Designing a minibinder against a plasmid stabilization protein

The site on this plasmid stabilization protein posed a problem of mixed chemistry. Hydrophobic side chains ran from a set of strands across neighbouring helices, with charged and amide groups scattered among them. A binder had to cover the greasy surface without leaving those polar groups buried and unpaired.

Target sequence: MSAKYRLSRRALADPRHIFNHSTERWGEARANLYIQALYETFGKIAAAPDLGVKRQKRAWPFLMIEAQQHFIIYDVTPDAVLILTIQHQRRDIERLIQAMRPDLLQDIAKLSSH

Starting binder sequence: DDFFSEDDFLNVMADIFVRRMIRFFREKGKLDELYERLRNSKNKFEVLLEMLDEMEEDGDPDFADREFAQFFRFLFSWARKNGLEFDFDEFAQ

Predicted starting complex, target first:
């Protein structure tokens, strides 16, 4: 039985941007391999959530793993791994998460409610 | 729904790869052939899978890479199994 993960609305949208950007820089064959690797990595972190490095800056702990120059940002709930965003380049990930935080906290609370 | 499943992700990827496949056929000058086969098909993803097989048999260099072709096949087979549809005119940009 496959390990379970869910994607935020942003994380669902990020692969299209990654694919388009990678295609422009490296061509379509390389972009396909990138997207396949992201899909495989989603499965890996669902199966072993502790693979990522915990990134904590004051208010919000999240896990991060680098895969082929992309940073996959995720959190773990009792029911599933939550994939929050995927960043192609090194960016201020804490600032991006802060911009998402009110919506994200509400989403996580809904999933963690028991 | 604020969070999405693996199936939702695969749906997004199938959309991306359909658009890419259509562009590929346009570049090869085979868009009319693709349109005619899709118009007459009950399952458009089966047509895409058949055309991938034909291109691989013909030795098309873009599909000589097994990993490249296998991911297309994975997505299109998944889309076919799940009854997804697409409108050729919407994707023919």
């Amino acid at each position: 039985m496959s390990a379970k993960y869910r994607l935020s609305r942003r994380a669902l949208a990020d692969p299209r941007h990654i694919f388009n950007h990678s295609t422009e820089r490296w061509g379509e064959a390389r972009a396909n391999l990138y997207i396949q690797a992201l899909y495989e990595t989603f499965g890996k972190i669902a199966a072993a959530p502790d693979l990522g490095v915990k990134r904590q800056k004051r208010a919000w702990p999240f896990l991060m793993i680098e895969a082929q120059q992309h940073f996959i940002i995720y959190d773990v709930t009792p029911d599933a791994v939550l994939i929050l965003t995927i960043q192609h380049q090194r960016r201020d990930i804490e600032r991006l998460i802060q911009a998402m935080r009110p919506d994200l906290l509400q989403d996580i609370a809904k999933l963690s409610s028991h | 729904d604020d969070f999405f499943s693996e199936d939702d992700f695969l749906n997004v990827m199938a959309d991306i790869f359909v658009r890419r496949m259509i562009r590929f056929f346009r570049e090869k000058g085979k868009l009319d052939e693709l349109y005619e086969r899709l118009r007459n098909s009950k399952n458009k993803f089966e047509v895409l899978l058949e055309m991938l097989d034909e291109m691989e048999e013909d030795g098309d260099p873009d599909f000589a890479d097994r990993e490249f072709a296998q991911f297309f096949r994975f997505l299109f087979s998944w889309a076919r199994k799940n009854g997804l549809e697409f409108d050729f005119d919407e994707f023919a940009q």

All structures here were computed, and every change in binding was a prediction rather than a measurement. The binder began with its N-terminal loop against the target's strands, its first helix along target Leu12, Phe19 and Tyr39, and its fourth helix beside target Ala29, Leu33 and Gln36. Each trial mutated the running best, initially this starting design, and was compared with it.

Trial 1, Met13Phe + Glu67Ala, gave a large predicted loss and was dropped. In the binder's first helix, Met13 had rested on target Ile35, while Glu67 in the fourth lay against target Leu33. No reliable pose emerged. A rigid ring may have fitted poorly where flexible methionine sat, but either mutation could have been responsible.

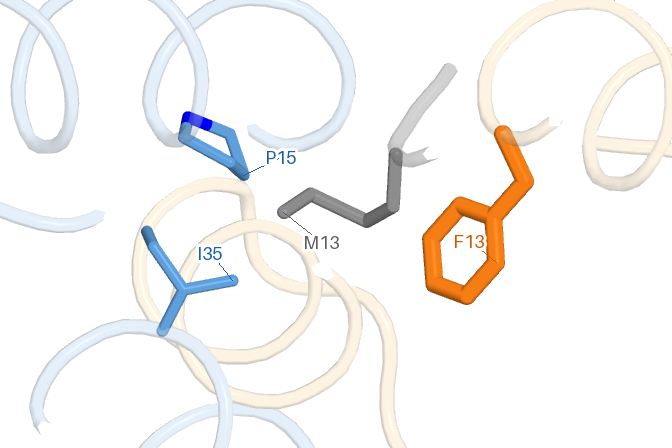
Met13Phe overlaid on the earlier pose near target Pro15 and Ile35, with the old side chain gray, the new one orange and target residues blue. The close-ups each come from a single predicted structure, whose polar contacts are dashed; the text counts only contacts that most of the models share.

Trial 2, Asp2Tyr + Phe68Trp, was expected to hurt and was set aside. The binder's loop residue Asp2 had formed a salt bridge with target Lys110, although close to the like-charged target Asp107. Phe68 had covered target Ala29 and Asn32. The variant could not be placed confidently, so the removed charge and the bulkier ring both remained suspects.

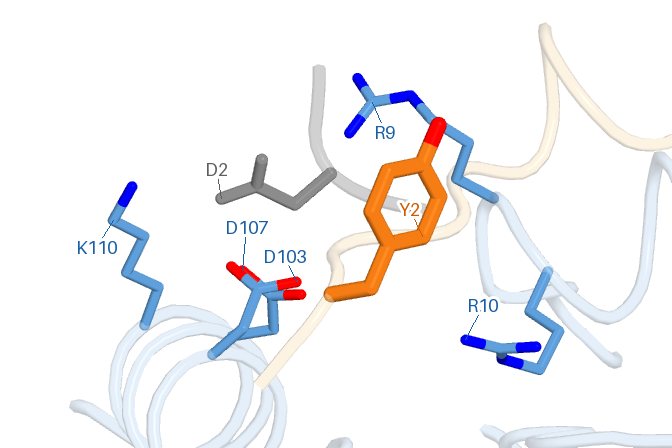
Asp2Tyr overlaid on the earlier pose near target Arg9, Asp107 and Lys110.

Trial 3, Phe3Trp + Phe17Ala, brought a predicted gain and became the running best. Trp3 kept the old ring's contacts, including target Leu7, Leu82 and Leu111, reached target Leu84 and Ile108, and hydrogen-bonded to the backbone of target Asp107. Ala17 gave up packing on target Phe19 and Asn32, while binder Phe72 picked up Asn32. Fuller coverage of the hydrophobic patch was a plausible explanation, though neither mutation was tested alone.

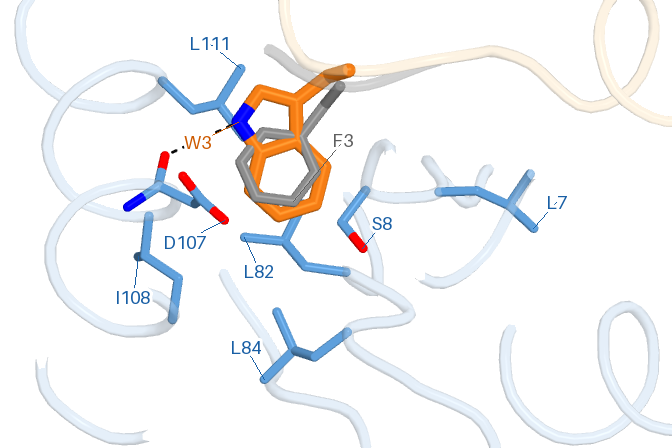
Phe3Trp among target Leu7, Leu82, Leu84, Asp107, Ile108 and Leu111.

Trial 4, Glu6Asp + Ile16Trp, was rejected with a large predicted loss. Binder Glu6 had packed on target Tyr5 and Tyr39, hydrogen-bonding to the latter, and Ile16 had lain against target Arg16 and Phe19. The new pose was too uncertain to read. Aspartate might have fallen short of the tyrosine, or tryptophan might have crowded the helices.

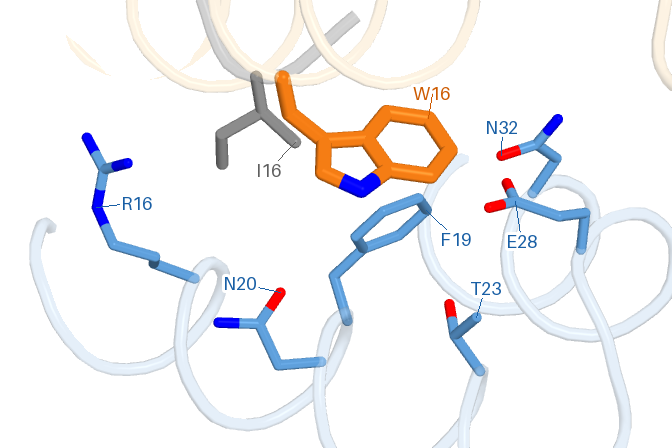
Ile16Trp overlaid on the earlier pose near target Arg16, Phe19 and Asn20.

Trial 5, Leu10Val + Phe68Arg, was expected to hurt and went no further. Val10 still touched target Tyr39. Arg68 made a salt bridge with target Glu28 but left target Ala29, and binder Phe71 and Phe72 lost their respective contacts with target Tyr39 and Asn32. The new ion pair, and a hydrogen bond from binder Trp78 to target Tyr39, apparently did not repay the disturbed packing.

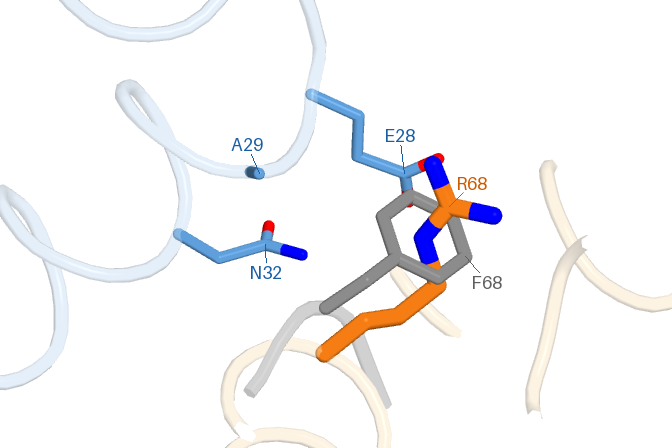
Phe68Arg beside target Glu28, Ala29 and Asn32.

Trial 6, Arg20Ala + Glu27Arg + Phe71Tyr, produced a predicted gain, and all three were kept. The salt bridge to target Glu28 passed from binder position 20 to Arg27, where glutamate had made no steady contact. Tyr71 lay on target Asn32 and Gln36, leaving target Ile35 and Tyr39, and binder Met13 now packed on Tyr39. Replacing an acid with a base near target Glu28 made electrostatic sense, but the credit could not be divided.

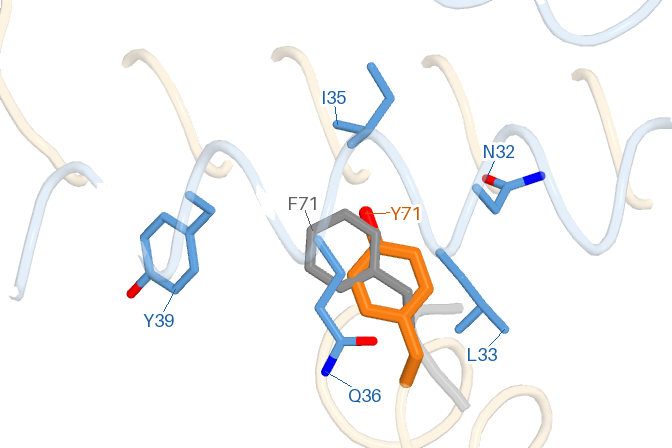
Phe71Tyr with target Asn32, Leu33, Ile35, Gln36 and Tyr39.

Trial 7, Met13Asn + Phe24Trp, was expected to hurt badly and was discarded. Binder Met13 had been packing on target Tyr39, whereas Phe24 had no steady partner. No dependable complex was obtained. A short polar amide would be a poor substitute against an aromatic ring, although the tryptophan could also have contributed.

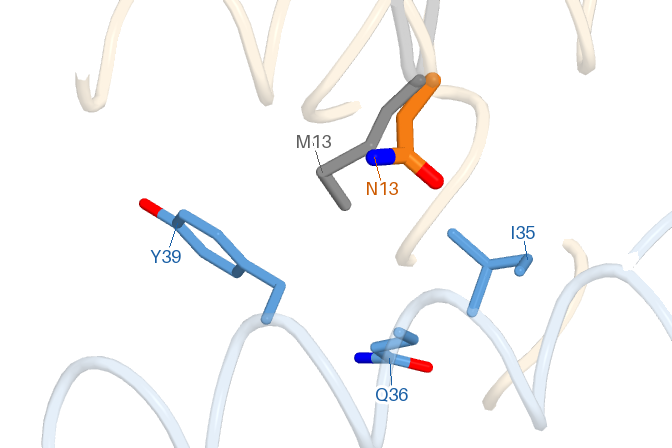
Met13Asn overlaid on the earlier pose near target Ile35, Gln36 and Tyr39.

Trial 8, Leu10Tyr + Ile16Met + Ala17Asn, led to a large predicted loss, leaving the running best in place. Along the binder's first helix, Leu10 had met target Tyr39, Ile16 had met target Arg16 and Phe19, and Ala17 had grazed target Asn32. With the variant's placement unresolved, a poorer fit along this face was only an inference.

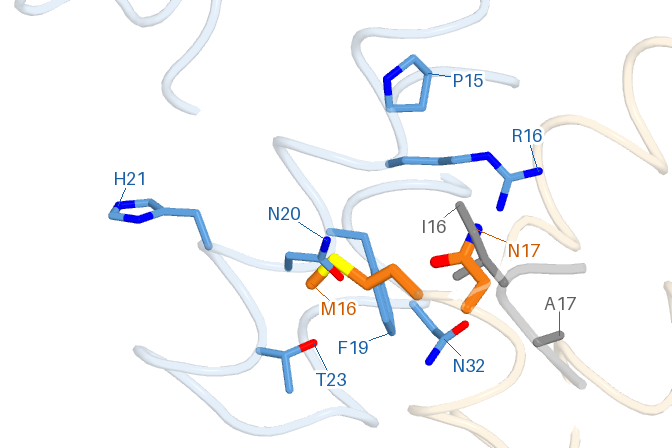
Ile16Met + Ala17Asn overlaid on the earlier pose near target Pro15, Arg16, Phe19 and Asn32.

Trial 9, Trp3Phe + Phe68Tyr, made little predicted difference and was not adopted. Phe3 touched the same residues as tryptophan but lacked the hydrogen bond to target Asp107. Tyr68 retained target Ala29, Asn32 and Leu33. Unless the two effects cancelled, the indole's hydrogen bond was dispensable, which cautioned against crediting tryptophan alone for trial 3.

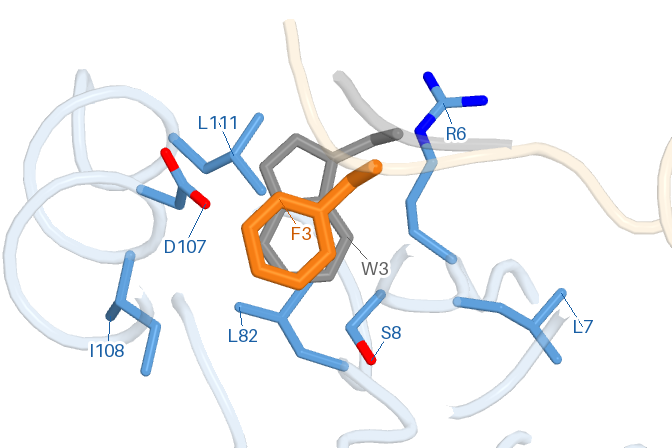
Trp3Phe among target Leu7, Leu82, Asp107, Ile108 and Leu111.

Trial 10, Ser5Asn + Phe74Tyr, left predicted binding about level, so the running best stood. In the binder's loop, Ser5 had brushed target Leu7, and Asn5 only skimmed target Tyr5, Arg6 and Leu7. Tyr74 came lightly against target Tyr39, where phenylalanine had no steady contact. Such glancing contacts probably buried little surface.

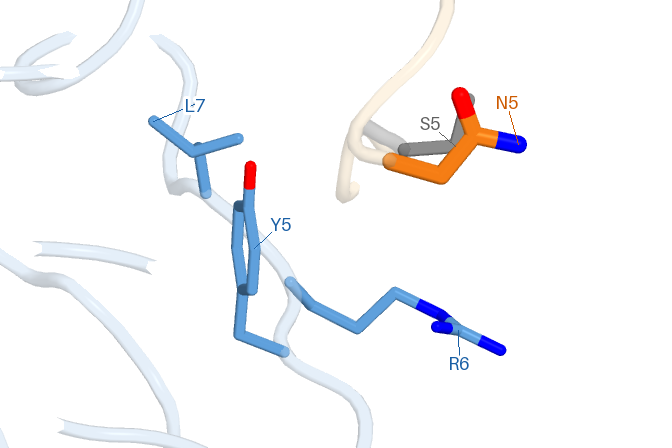
Ser5Asn alongside target Tyr5, Arg6 and Leu7.

Trial 11, Asp2Glu + Phe91Leu, was expected to help and was carried forward. Asp2 had by then been making only faint contacts, whereas the longer Glu2 formed a salt bridge with target Arg9. The backbone of binder Asp1 also hydrogen-bonded to target Asp107. Position 91, in the fifth helix, had no steady target contact either way. The acid's extra reach was the visible explanation, though an indirect effect of Leu91 remained possible.

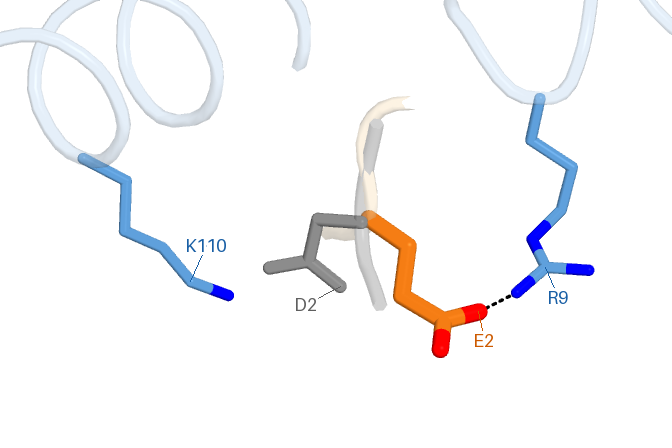
Asp2Glu near target Arg9 and Lys110.

Trial 12, Arg19Met + Ala64Val, was predicted to be roughly neutral and was not retained. Binder Arg19 had sat near target Arg16, a like charge, and Met19 packed on target Phe19 instead. Loop position 64 stayed off the interface. Binder Arg23, however, lost its salt bridge to target Glu28, and Phe68 left target Asn32, perhaps offsetting the relieved repulsion.

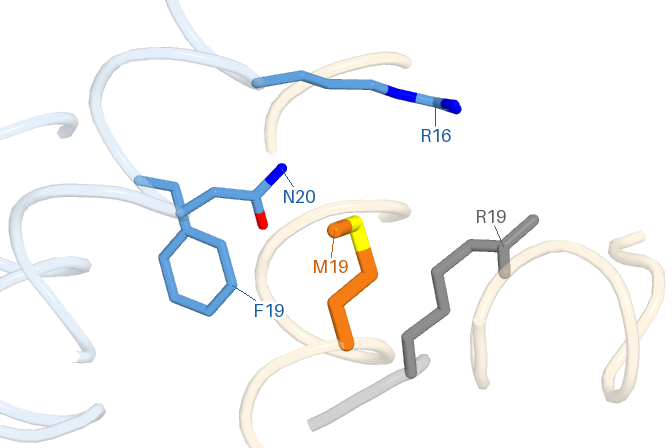
Arg19Met near target Arg16, Phe19 and Asn20.

Trial 13, Phe9Tyr + Tyr71Glu, was expected to hurt severely and was abandoned. Tyr9 kept the contacts with target Leu7, Leu12, Pro15, Tyr39 and Phe42 and added a hydrogen bond to the backbone of target Ile35. Glu71 held target Gln36 but lost Asn32, and the binder shifted. A hydroxyl in a hydrophobic pocket, or the missing ring at 71, may have cost more than the hydrogen bond returned.

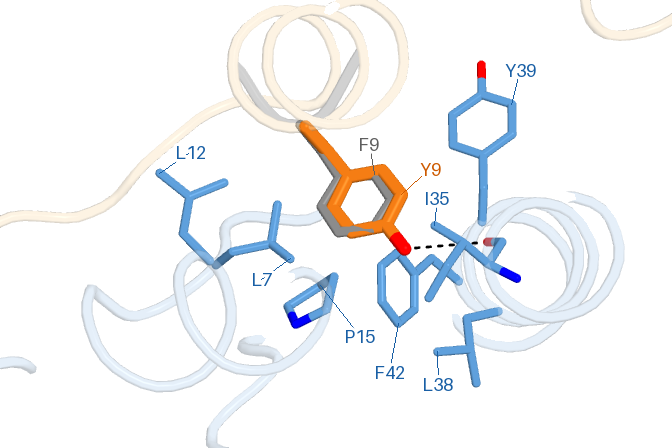
Phe9Tyr among target Leu7, Leu12, Pro15, Ile35, Tyr39 and Phe42.

Trial 14, Phe4Trp + Asp65Glu, showed a predicted loss and was dropped. Trp4 preserved the backbone hydrogen bond to target Leu7 but no longer packed on target Ser8 or Arg9, and binder Glu2 lost its salt bridge to that arginine. Glu65 lacked aspartate's faint contact with target Leu33. The larger ring seemed to have unsettled the N-terminal loop.

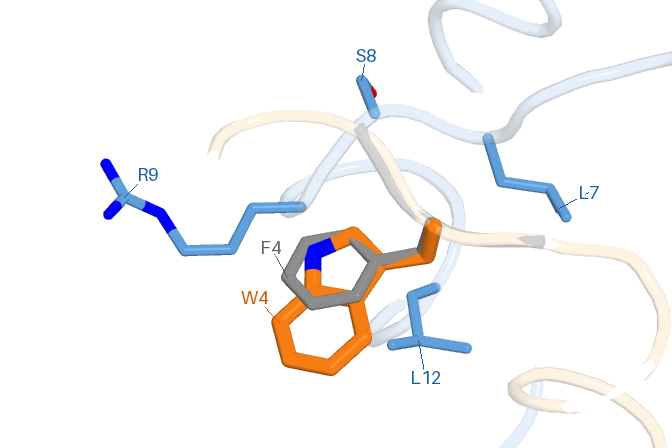
Phe4Trp beside target Leu7, Ser8, Arg9 and Leu12.

Trial 15, Ala20Leu + Glu67Leu, incurred a large predicted loss and was rejected. Ala20 had touched target Glu28, and Leu20 additionally reached target Phe19 and Asn32, while position 67 lost target Leu33. The pose moved, suggesting that branched bulk at 20 might have wedged the helices apart, though Leu67 could not be cleared.

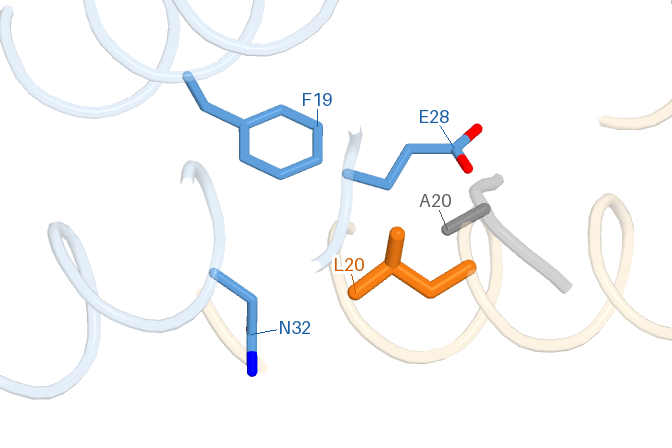
Ala20Leu against target Phe19, Glu28 and Asn32.

Trial 16, Arg19Met + Glu67Arg, yielded a predicted gain and became the running best. Met19 again traded proximity to target Arg16 for packing on target Phe19, but this time binder Arg23 kept its salt bridge. Binder Ile16 reached target Pro15, and Phe24 met target Glu28. Arg67 only brushed target Leu33, which glutamate had packed against, so its own contacts did not explain the difference from trial 12.

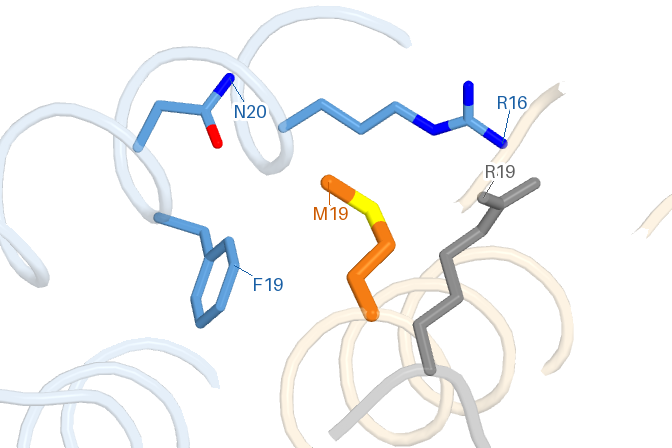
Arg19Met with target Arg16, Phe19 and Asn20.

Trial 17, Glu6Lys + Phe24Tyr, was expected to hurt greatly and was not kept. Binder Glu6 had hydrogen-bonded to target Tyr39, and Phe24 had packed on target Glu28. No trustworthy pose resulted. Together with trial 4, this suggested that both the length and the charge of Glu6 mattered, although each test included another mutation.

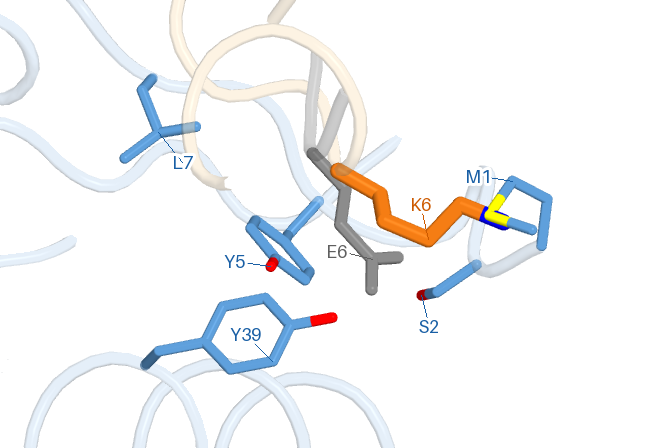
Glu6Lys overlaid on the earlier pose near target Tyr5, Leu7 and Tyr39.

The best design overall came from trial 16 and carried Asp2Glu + Phe3Trp + Phe17Ala + Arg19Met + Arg20Ala + Glu27Arg + Glu67Arg + Phe71Tyr + Phe91Leu. It showed a large predicted gain over the start, with a confidently modelled interface.

Final binder sequence: DEWFSEDDFLNVMADIAVMAMIRFFRRKGKLDELYERLRNSKNKFEVLLEMLDEMEEDGDPDFADRRFAQYFRFLFSWARKNGLEFDFDELAQ

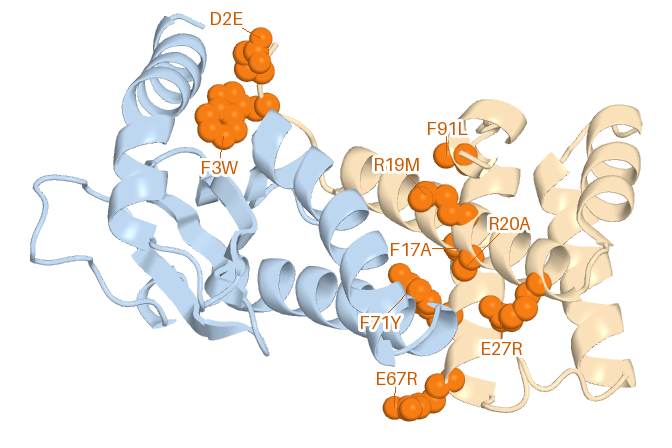
The final complex, with the target pale blue, the binder pale orange and side chains that differ from the start as orange spheres.

The predictions favored a hydrophobic centre with complementary charges at its edges. The binder's loop did best with tryptophan or phenylalanine at 3, against target Leu82, Leu84, Ile108 and Leu111, and phenylalanine at 4, its backbone paired with target Leu7. In the first helix, Phe9 filled the pocket by target Leu12 and Phe42, Leu10 and Met13 covered target Tyr39, and Ile16 and Met19 covered target Phe19, with small alanines at 17 and 20. In the fourth, phenylalanine or tyrosine at 68 and tyrosine at 71 suited the surface from target Ala29 to Gln36. The favored polar partners were binder Glu2 for target Arg9 and Lys110, Glu6 for target Tyr39, and Arg23 and Arg27 for target Glu28.

Although mutations were always tested in combination, the predictions argued against replacing binder Glu6, Met13 or Ile16, enlarging Phe4, Phe9 or Ala20, and exchanging the rings at 68 or 71 for charged side chains. A new hydrogen bond or salt bridge was not enough for a predicted gain when the surrounding packing suffered.